Q: The target is a cupin domain protein from Pseudomonadota, possibly one domain of a longer chain: MSSNAVHRDPDAIEEEVVEVSGQHRARYQMLFSADRTKTDSLTCGIAIVRPGEPLPLHRHAHAEVYFALAGAALVTVDGKDHELAEGQAIFIPGNLEHAVHAETEARLFFAFAADSYQEVRYVYLDDD

The starting binder is a nanobody of 112 residues: EVQLVESGGGLVQAGGSLRLSCVASGISLSSDHMAWYRQPPGNERDWVATIIRDRTFYADSVKGRFTVSRDNAKNTLYLQMNSLEPEDTATYYCWDFRRVIWGQGTLVTVSS

Computed backbone of the complex, before any changes:
Amino acid sequence: MSSNAVHRDPDAIEEEVVEVSGQHRARYQMLFSADRTKTDSLTCGIAIVRPGEPLPLHRHAHAEVYFALAGAALVTVDGKDHELAEGQAIFIPGNLEHAVHAETEARLFFAFAADSYQEVRYVYLDDD
Amino acid sequence: EVQLVESGGGLVQAGGSLRLSCVASGISLSSDHMAWYRQPPGNERDWVATIIRDRTFYADSVKGRFTVSRDNAKNTLYLQMNSLEPEDTATYYCWDFRRVIWGQGTLVTVSS
């Protein structure tokens, strides 16, 4: 449990790249996660969504919030499309399938009520 | 089993047109988010076009020249390519967002 503030500057944080289904890539900068920072209770980061690098349909038990820091994204939740403009937020209930597409690069702050990212189990349709 | 099979590639002269097809089996395309990608020889795979329900999106390099469409009765995704340029030479792949599945690809060669 951290007893001090933890300050993070995205300019000093390396992007993490995760392959999904071989050649598809998802990109993140992890701001707070107990395995990387002296923090608890909240896992937060910045998803970087580029044209041709969508976040494919997936679900996880934790609810999630997106806030569009830059650019705009099309967020599909439970089969319904939502246009998330710069400066807007969307709450995604736990276990609902969602995907994110962007025509130009979008940067989305994301947050989970979890100590670390490792606690958030992603389930993709092809895994079932 | 879910499969995506691309076809319609070939050799075409610059300025020409081709229509690529991607036939899906094991899934219905009417509800899926689909995309076309291409891989030029010796290069990484590039995004070309996306169709999400009734909305379409295009890479800047192909906008105005390529059109993605869907025929639900034939469970087929199409890419109409007009005003082809030598830089369009690549293996073209279709891709399904929900299944995270690639097809085998179809080669397009554009000669000057």

Where do they meet?

A: All the structures and binding outcomes here are computed, and none is measured. Numbering runs sequentially along each chain, with no antibody scheme. The nanobody's CDR2 faces target strands bearing Asp81, Glu83 and His101, while its CDR1 residue His33 touches the target's Thr76. CDR3 lies against target residues including Val20, Ser21, Pro54, Pro56 and Leu57. From the framework, Tyr37 and Trp47 meet the target's Pro51–Gly52 loop, and Arg45 hydrogen-bonds to its Gln23.

Q: One variant makes the CDR2 swaps R53L and F57Y. Arg53 forms a salt bridge with the target's Asp81 and a hydrogen bond to its Gly79 backbone, while Phe57 touches its His101 and Glu103. What happens?

A: Predicted binding is far weaker than for the start, and no reliable placement emerges. Leucine cannot make arginine's polar bonds, and tyrosine adds a hydroxyl that needs room, so either swap could be responsible.

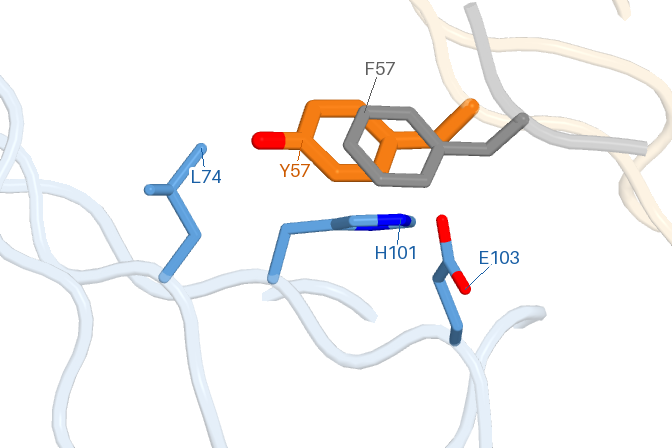
F57Y beside the target's Leu74, His101 and Glu103, with the old side chain gray, the new one orange and target residues blue. Throughout, dashed lines are the polar contacts of just the one model drawn; the text counts only contacts that most of the models share.

Q: What about R55F with V100L? Arg55 pairs with the target's Glu83. Val100, in CDR3, touches the target's Val20, Ser21 and Pro56, with a backbone hydrogen bond to Ser21.

A: This scores far above the start and becomes the best design so far. Phe55 lies across the target's Leu74, Asp81 and Glu83, and Leu100 meets its Ser21, Pro56 and Tyr124. The binder's Phe57 now reaches Leu74 too, and its Tyr58 makes a backbone hydrogen bond to the target's Glu103. Burying nonpolar surface may be worth more than the lost salt bridge, though the credit belongs to the pair.

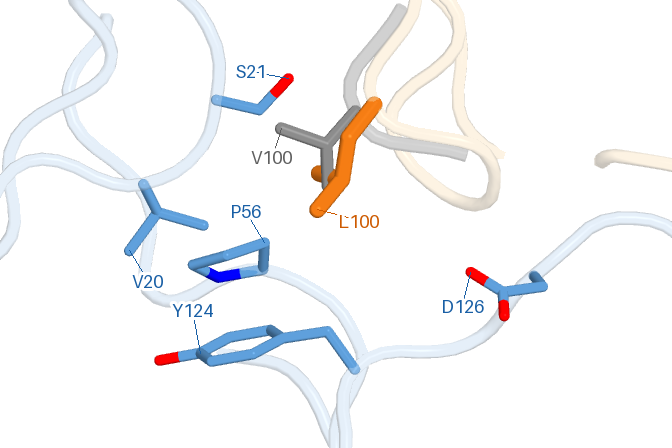
V100L with the target's Val20, Ser21, Pro56, Tyr124 and Asp126.

Q: And S31N, in CDR1, where the serine has no lasting contact with the target?

A: It ranks higher and is carried forward, so the best design so far has R55F, V100L and S31N. Asn31 makes no lasting contact either, but the binder's His33 gains the target's His101, and its Phe57 gains the target's Ala102. The effect may be indirect, through the shape of CDR1.

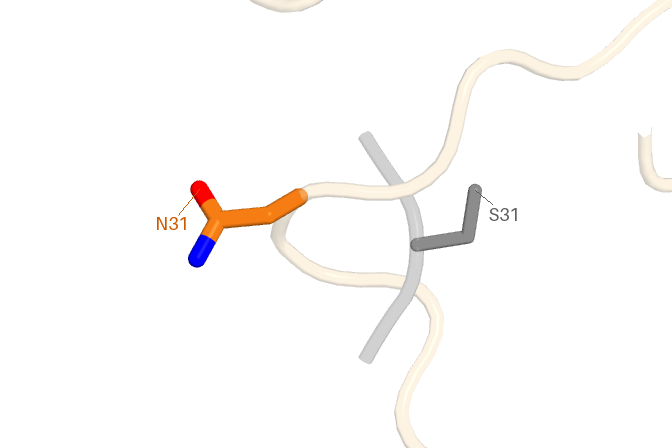
S31N, with no target residue near enough to draw.

Q: How do L29I and F57W fare together? Leu29 has no steady partner, while Phe57 rests against the target's Leu74, His101, Ala102 and Glu103.

A: The pair scores below the best design so far. Ile29 stays off the target and Trp57 keeps the same neighbors, but the binder loses Tyr58's bond to Glu103 and Arg98's salt bridge to the target's Glu97. The larger ring may nudge CDR2, though this variant cannot separate the swaps.

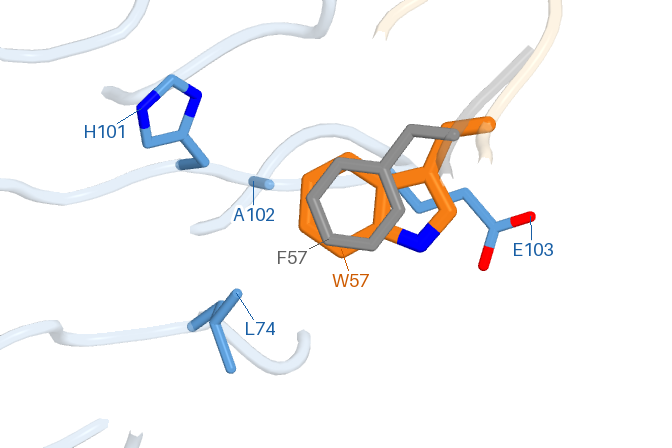
F57W with the target's Leu74, His101, Ala102 and Glu103.

Q: What about D54S with R98T? Asp54 has no regular target contact, and Arg98 touches the target's Leu57 and pairs with its Glu97.

A: Predicted binding is about unchanged, and the swaps are not kept. Ser54 also lacks a partner, and Thr98 only grazes the target's Leu57 and Leu125. The salt bridge seems dispensable, perhaps because water competes for those charges.

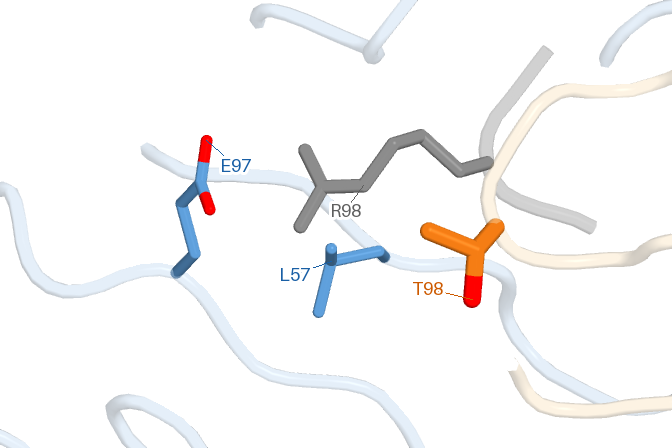
R98T with the target's Leu57 and Glu97.

Q: What does F57W do alone, replacing the ring that meets the target's Leu74 and His101 through Glu103?

A: It ranks lower than the best design so far. Trp57 touches the same residues, and some contacts appear elsewhere, but the binder's Tyr58 and Lys63 lose their bonds to Glu103. The bulkier ring probably disturbs the fit along that loop.

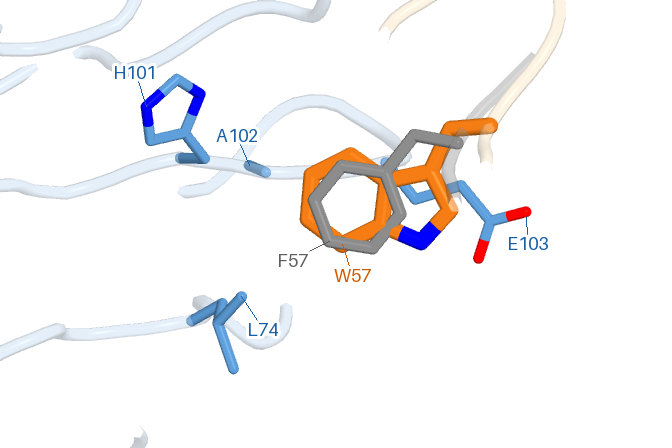
F57W on its own, with the target's Leu74, His101, Ala102 and Glu103.

Q: Ile52, in CDR2, sits against the target's Leu74 and His101. How does I52M fare?

A: It scores far below the best design so far, with no dependable binding position. Methionine is also nonpolar, but longer and more flexible, so isoleucine's compact, branched shape may be what fits.

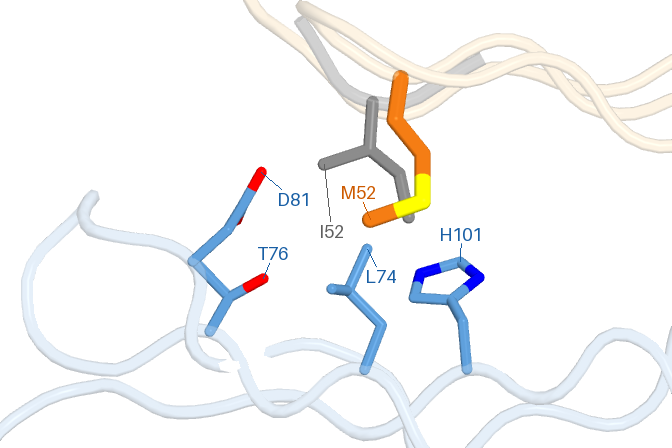
I52M with the target's Leu74, Thr76, Asp81 and His101.

Q: Suppose F55R joins F57W. Phe55 covers the target's Leu74, Asp81 and Glu83, and Phe57 shares Leu74 while reaching the loop around Ala102.

A: Predicted binding is much weaker. Arg55 regains its salt bridge to Glu83, but Trp57 holds only the target's Glu103, and neither touches Leu74. The drop exceeds that for F57W alone, suggesting that Phe55's nonpolar cover matters more than the charge pair.

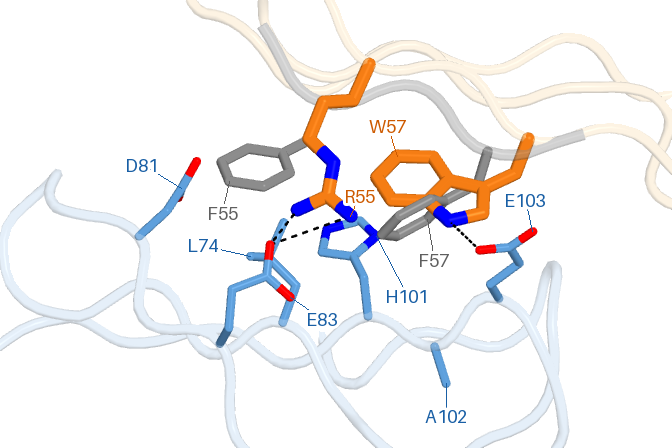
F55R and F57W with the target's Leu74, Asp81, Glu83, His101, Ala102 and Glu103.

Q: And F57I with Y58F? Phe57 spans the target's Leu74 and His101 through Glu103, and Tyr58 has its backbone bond to Glu103.

A: This variant ranks far lower. Ile57 retains only Glu103, and Phe58 merely brushes it. That hydrogen bond does not use tyrosine's hydroxyl, so its loss suggests a displaced backbone, perhaps because isoleucine cannot fill the ring's space. Either swap may contribute.

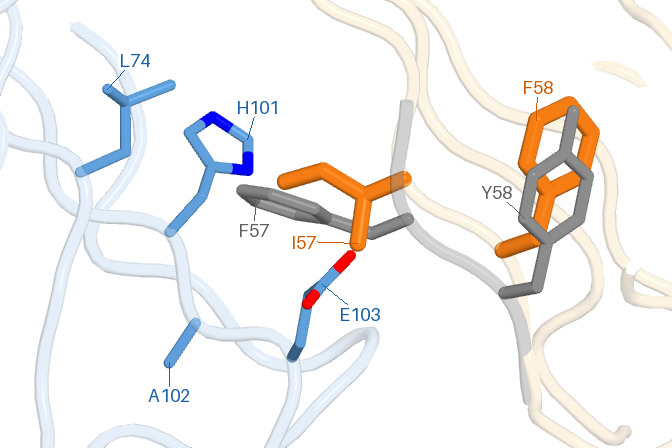
F57I and Y58F with the target's Leu74, His101, Ala102 and Glu103.

Q: F57H puts a different ring against the target's Leu74, His101, Ala102 and Glu103. What is the result?

A: Predicted binding is far weaker, and the complex has no trustworthy arrangement. Histidine is smaller and more polar than phenylalanine, and probably covers Leu74 poorly.

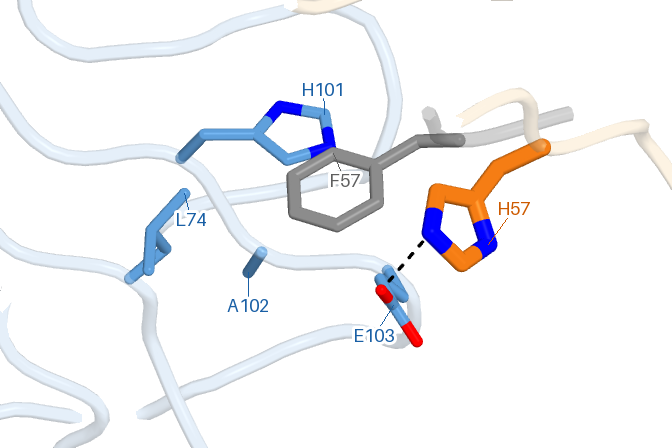
F57H with the target's Leu74, His101, Ala102 and Glu103.

Q: What about L29I by itself, at a CDR1 position without a steady target contact?

A: It scores below the best design so far. Ile29 has no partner either, and the binder's Trp95 loses touch with the target's Gln23. The contacts do not really explain this, though the nanobody's internal packing might.

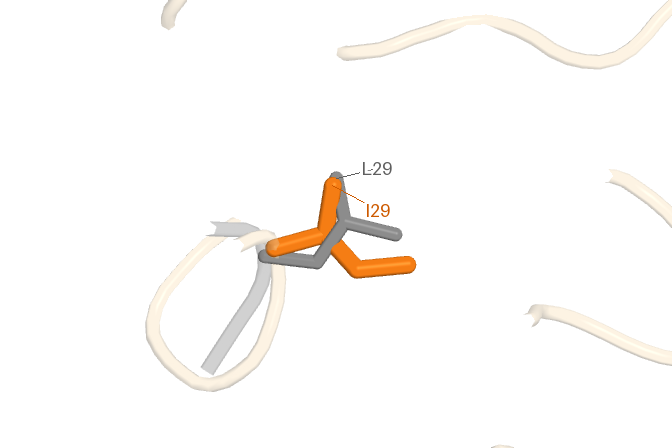
L29I, with no target residue close enough to show.

Q: Consider T50V with L100G. Thr50 just grazes the target's His101, and Leu100 leans on its Pro56.

A: The pair ranks far lower, and its position on the target is uncertain. Glycine removes the side chain that covers Pro56 and loosens the backbone, a plausible cause, although valine's share is unknown.

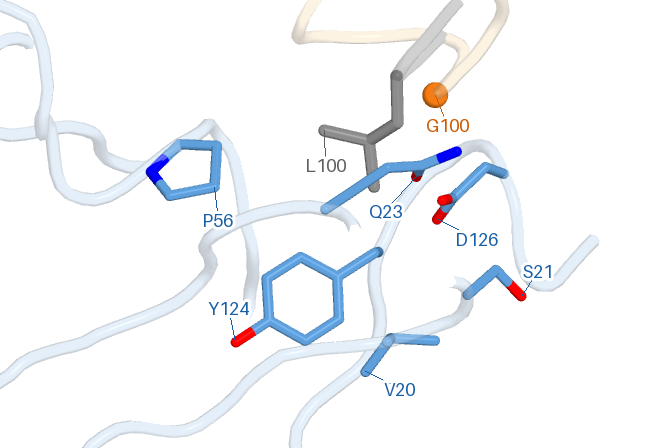
L100G with the target's Val20, Ser21, Gln23, Pro56, Tyr124 and Asp126.

Q: Arg53 makes a salt bridge with the target's Asp81. What does R53F do?

A: It scores far below the best design so far and yields no convincing placement. Phenylalanine cannot pair with the aspartate. Together with the variant containing R53L, this suggests that the position needs its positive charge.

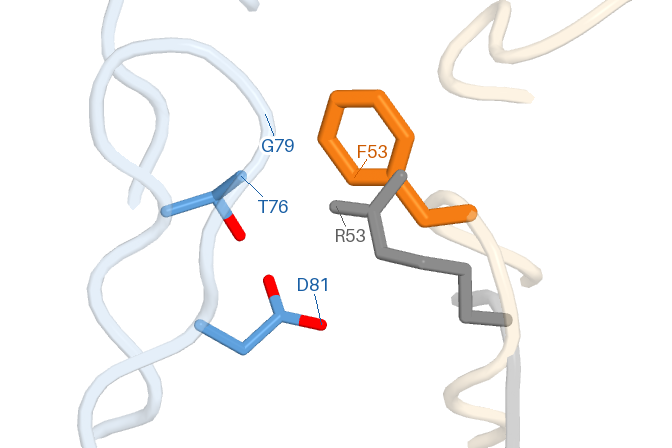
R53F with the target's Thr76, Gly79 and Asp81.

Q: How about I52F, in place of the isoleucine that touches the target's Leu74 and His101?

A: Predicted binding is much weaker. The nanobody shifts, and Phe52 meets the target's Leu57, Thr76 and His101. The binder's Phe57 loses Leu74, and its Phe55 loses the target's Glu83. The ring seems too large to fit without dislodging its neighbors.

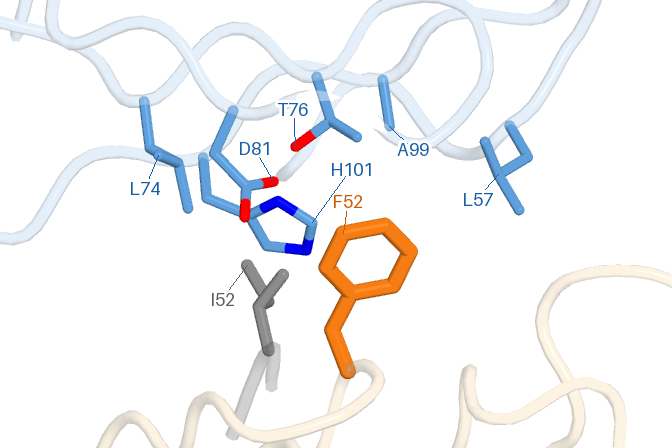
I52F with the target's Leu57, Leu74, Thr76, Asp81, Ala99 and His101.

Q: Phe57 touches the target's acidic Glu103 as well as Leu74, His101 and Ala102. What happens with F57R?

A: It ranks far lower, with no well-defined binding position. Arginine could in principle pair with the glutamate, but this spot appears to need a flat nonpolar face.

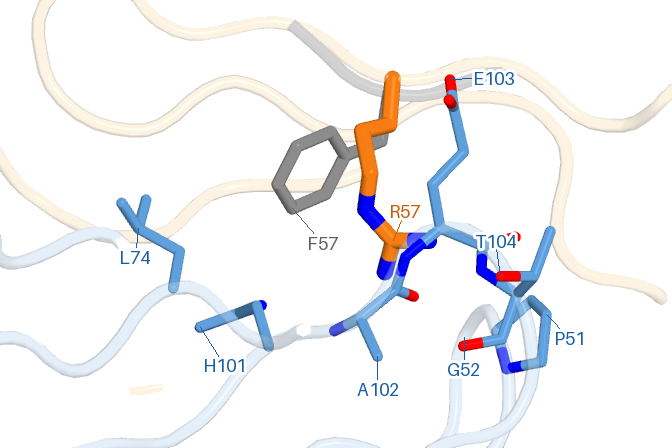
F57R laid onto the earlier design's pose, with target residues including Leu74, His101, Ala102 and Glu103.

Q: And I52Q with Y58L? Ile52 contacts the target's Leu74 and His101, and Tyr58's backbone bonds to its Glu103.

A: The variant scores far below the best design so far and cannot be placed reliably. Glutamine sets a polar amide beside Leu74 and lacks isoleucine's compact shape, which may be costly, but Y58L could also play a part.

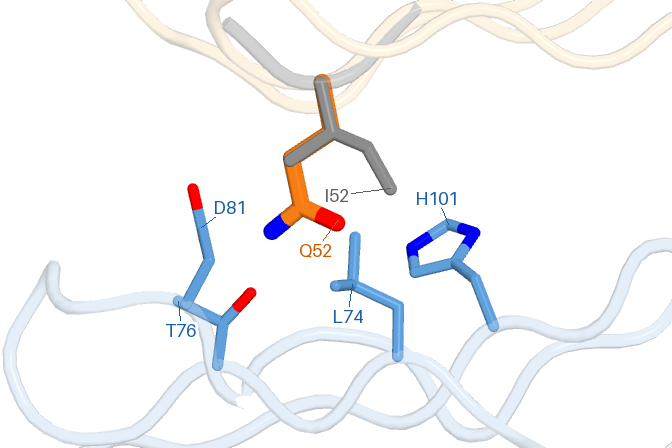
I52Q laid onto the earlier design's pose, with the target's Leu74, Thr76, Asp81 and His101.

Q: What about F57A with R99M? Phe57 lies between the target's Leu74 and its loop around Ala102, and Arg99 touches the target's Leu125.

A: Predicted binding is far weaker, with no credible arrangement of the complex. Alanine likely leaves a gap where the ring sat. Methionine's effect cannot be separated out.

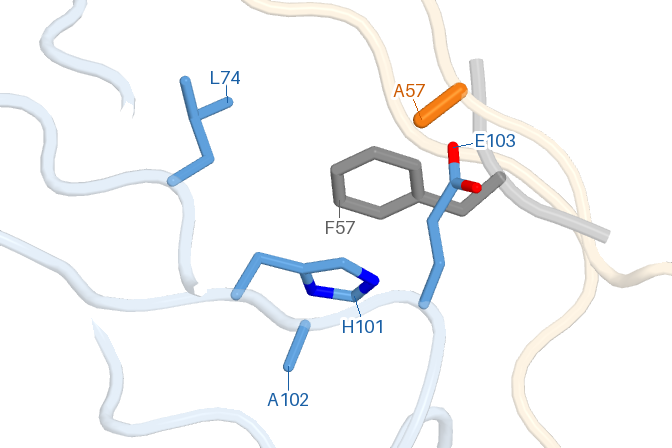
F57A with the target's Leu74, His101, Ala102 and Glu103.

Q: Leu100 rests on the target's Pro56. How does L100A fare?

A: It ranks far lower, and where it would bind is unclear. A methyl group is probably too short to cover the proline, which also fits the variant containing L100G.

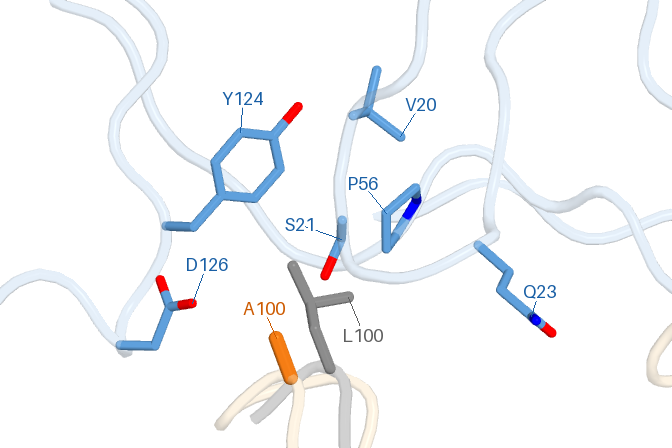
L100A with the target's Val20, Ser21, Gln23, Pro56, Tyr124 and Asp126.

Q: And R99I with L100I, where Arg99 meets the target's Leu125 and Leu100 its Pro56?

A: This scores about level with the best design so far and is not adopted. The nanobody shifts, and Ile99 only skims the target's Asp126. Ile100 touches the target's Gln23, Pro56 and Tyr124, with backbone hydrogen bonds to Gln23 and Asp126. Meanwhile the binder's Phe55 leaves the target's Leu74, Asp81 and Glu83 for Glu103. Gains in CDR3 may offset losses in CDR2.

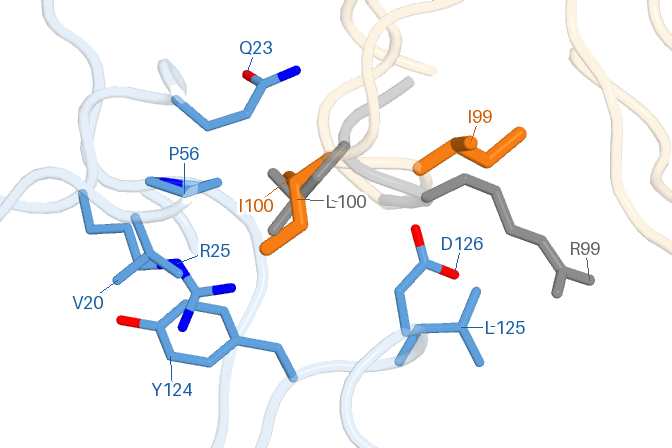
R99I and L100I with target residues including Gln23, Pro56, Tyr124, Leu125 and Asp126.

Q: Which design is best overall?

A: The one with S31N, R55F and V100L. Its predicted binding is far stronger than the start's, and the modelled interface is moderately confident. Its sequence is: EVQLVESGGGLVQAGGSLRLSCVASGISLSNDHMAWYRQPPGNERDWVATIIRDFTFYADSVKGRFTVSRDNAKNTLYLQMNSLEPEDTATYYCWDFRRLIWGQGTLVTVSS

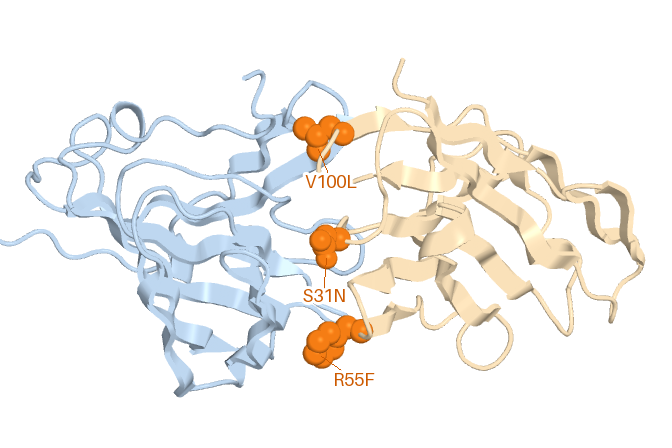
The whole final complex, with the target pale blue, the binder pale orange and side chains that differ from the start as orange spheres.

Q: What does this target want from a binder?

A: The predictions favor a closely fitted nonpolar cluster in CDR2 around the target's Leu74 and His101: compact, branched Ile52 with phenylalanines at 55 and 57. Beside it they favor positively charged Arg53 facing the target's Asp81. In CDR3, binder position 100 seems to need a sizeable aliphatic side chain over the target's Pro56, with leucine retained and isoleucine tolerated alongside R99I. In CDR1 they prefer Asn31 and Leu29, though neither has a steady target contact. Binder positions 54 and 98 look more forgiving.

They disfavor longer, bulkier or polar side chains at binder position 52, nonpolar ones at 53, a return to arginine at 55, and tiny ones at 100. At 57, every variant that replaces phenylalanine ranks lower, whether the substitute is larger, smaller or charged.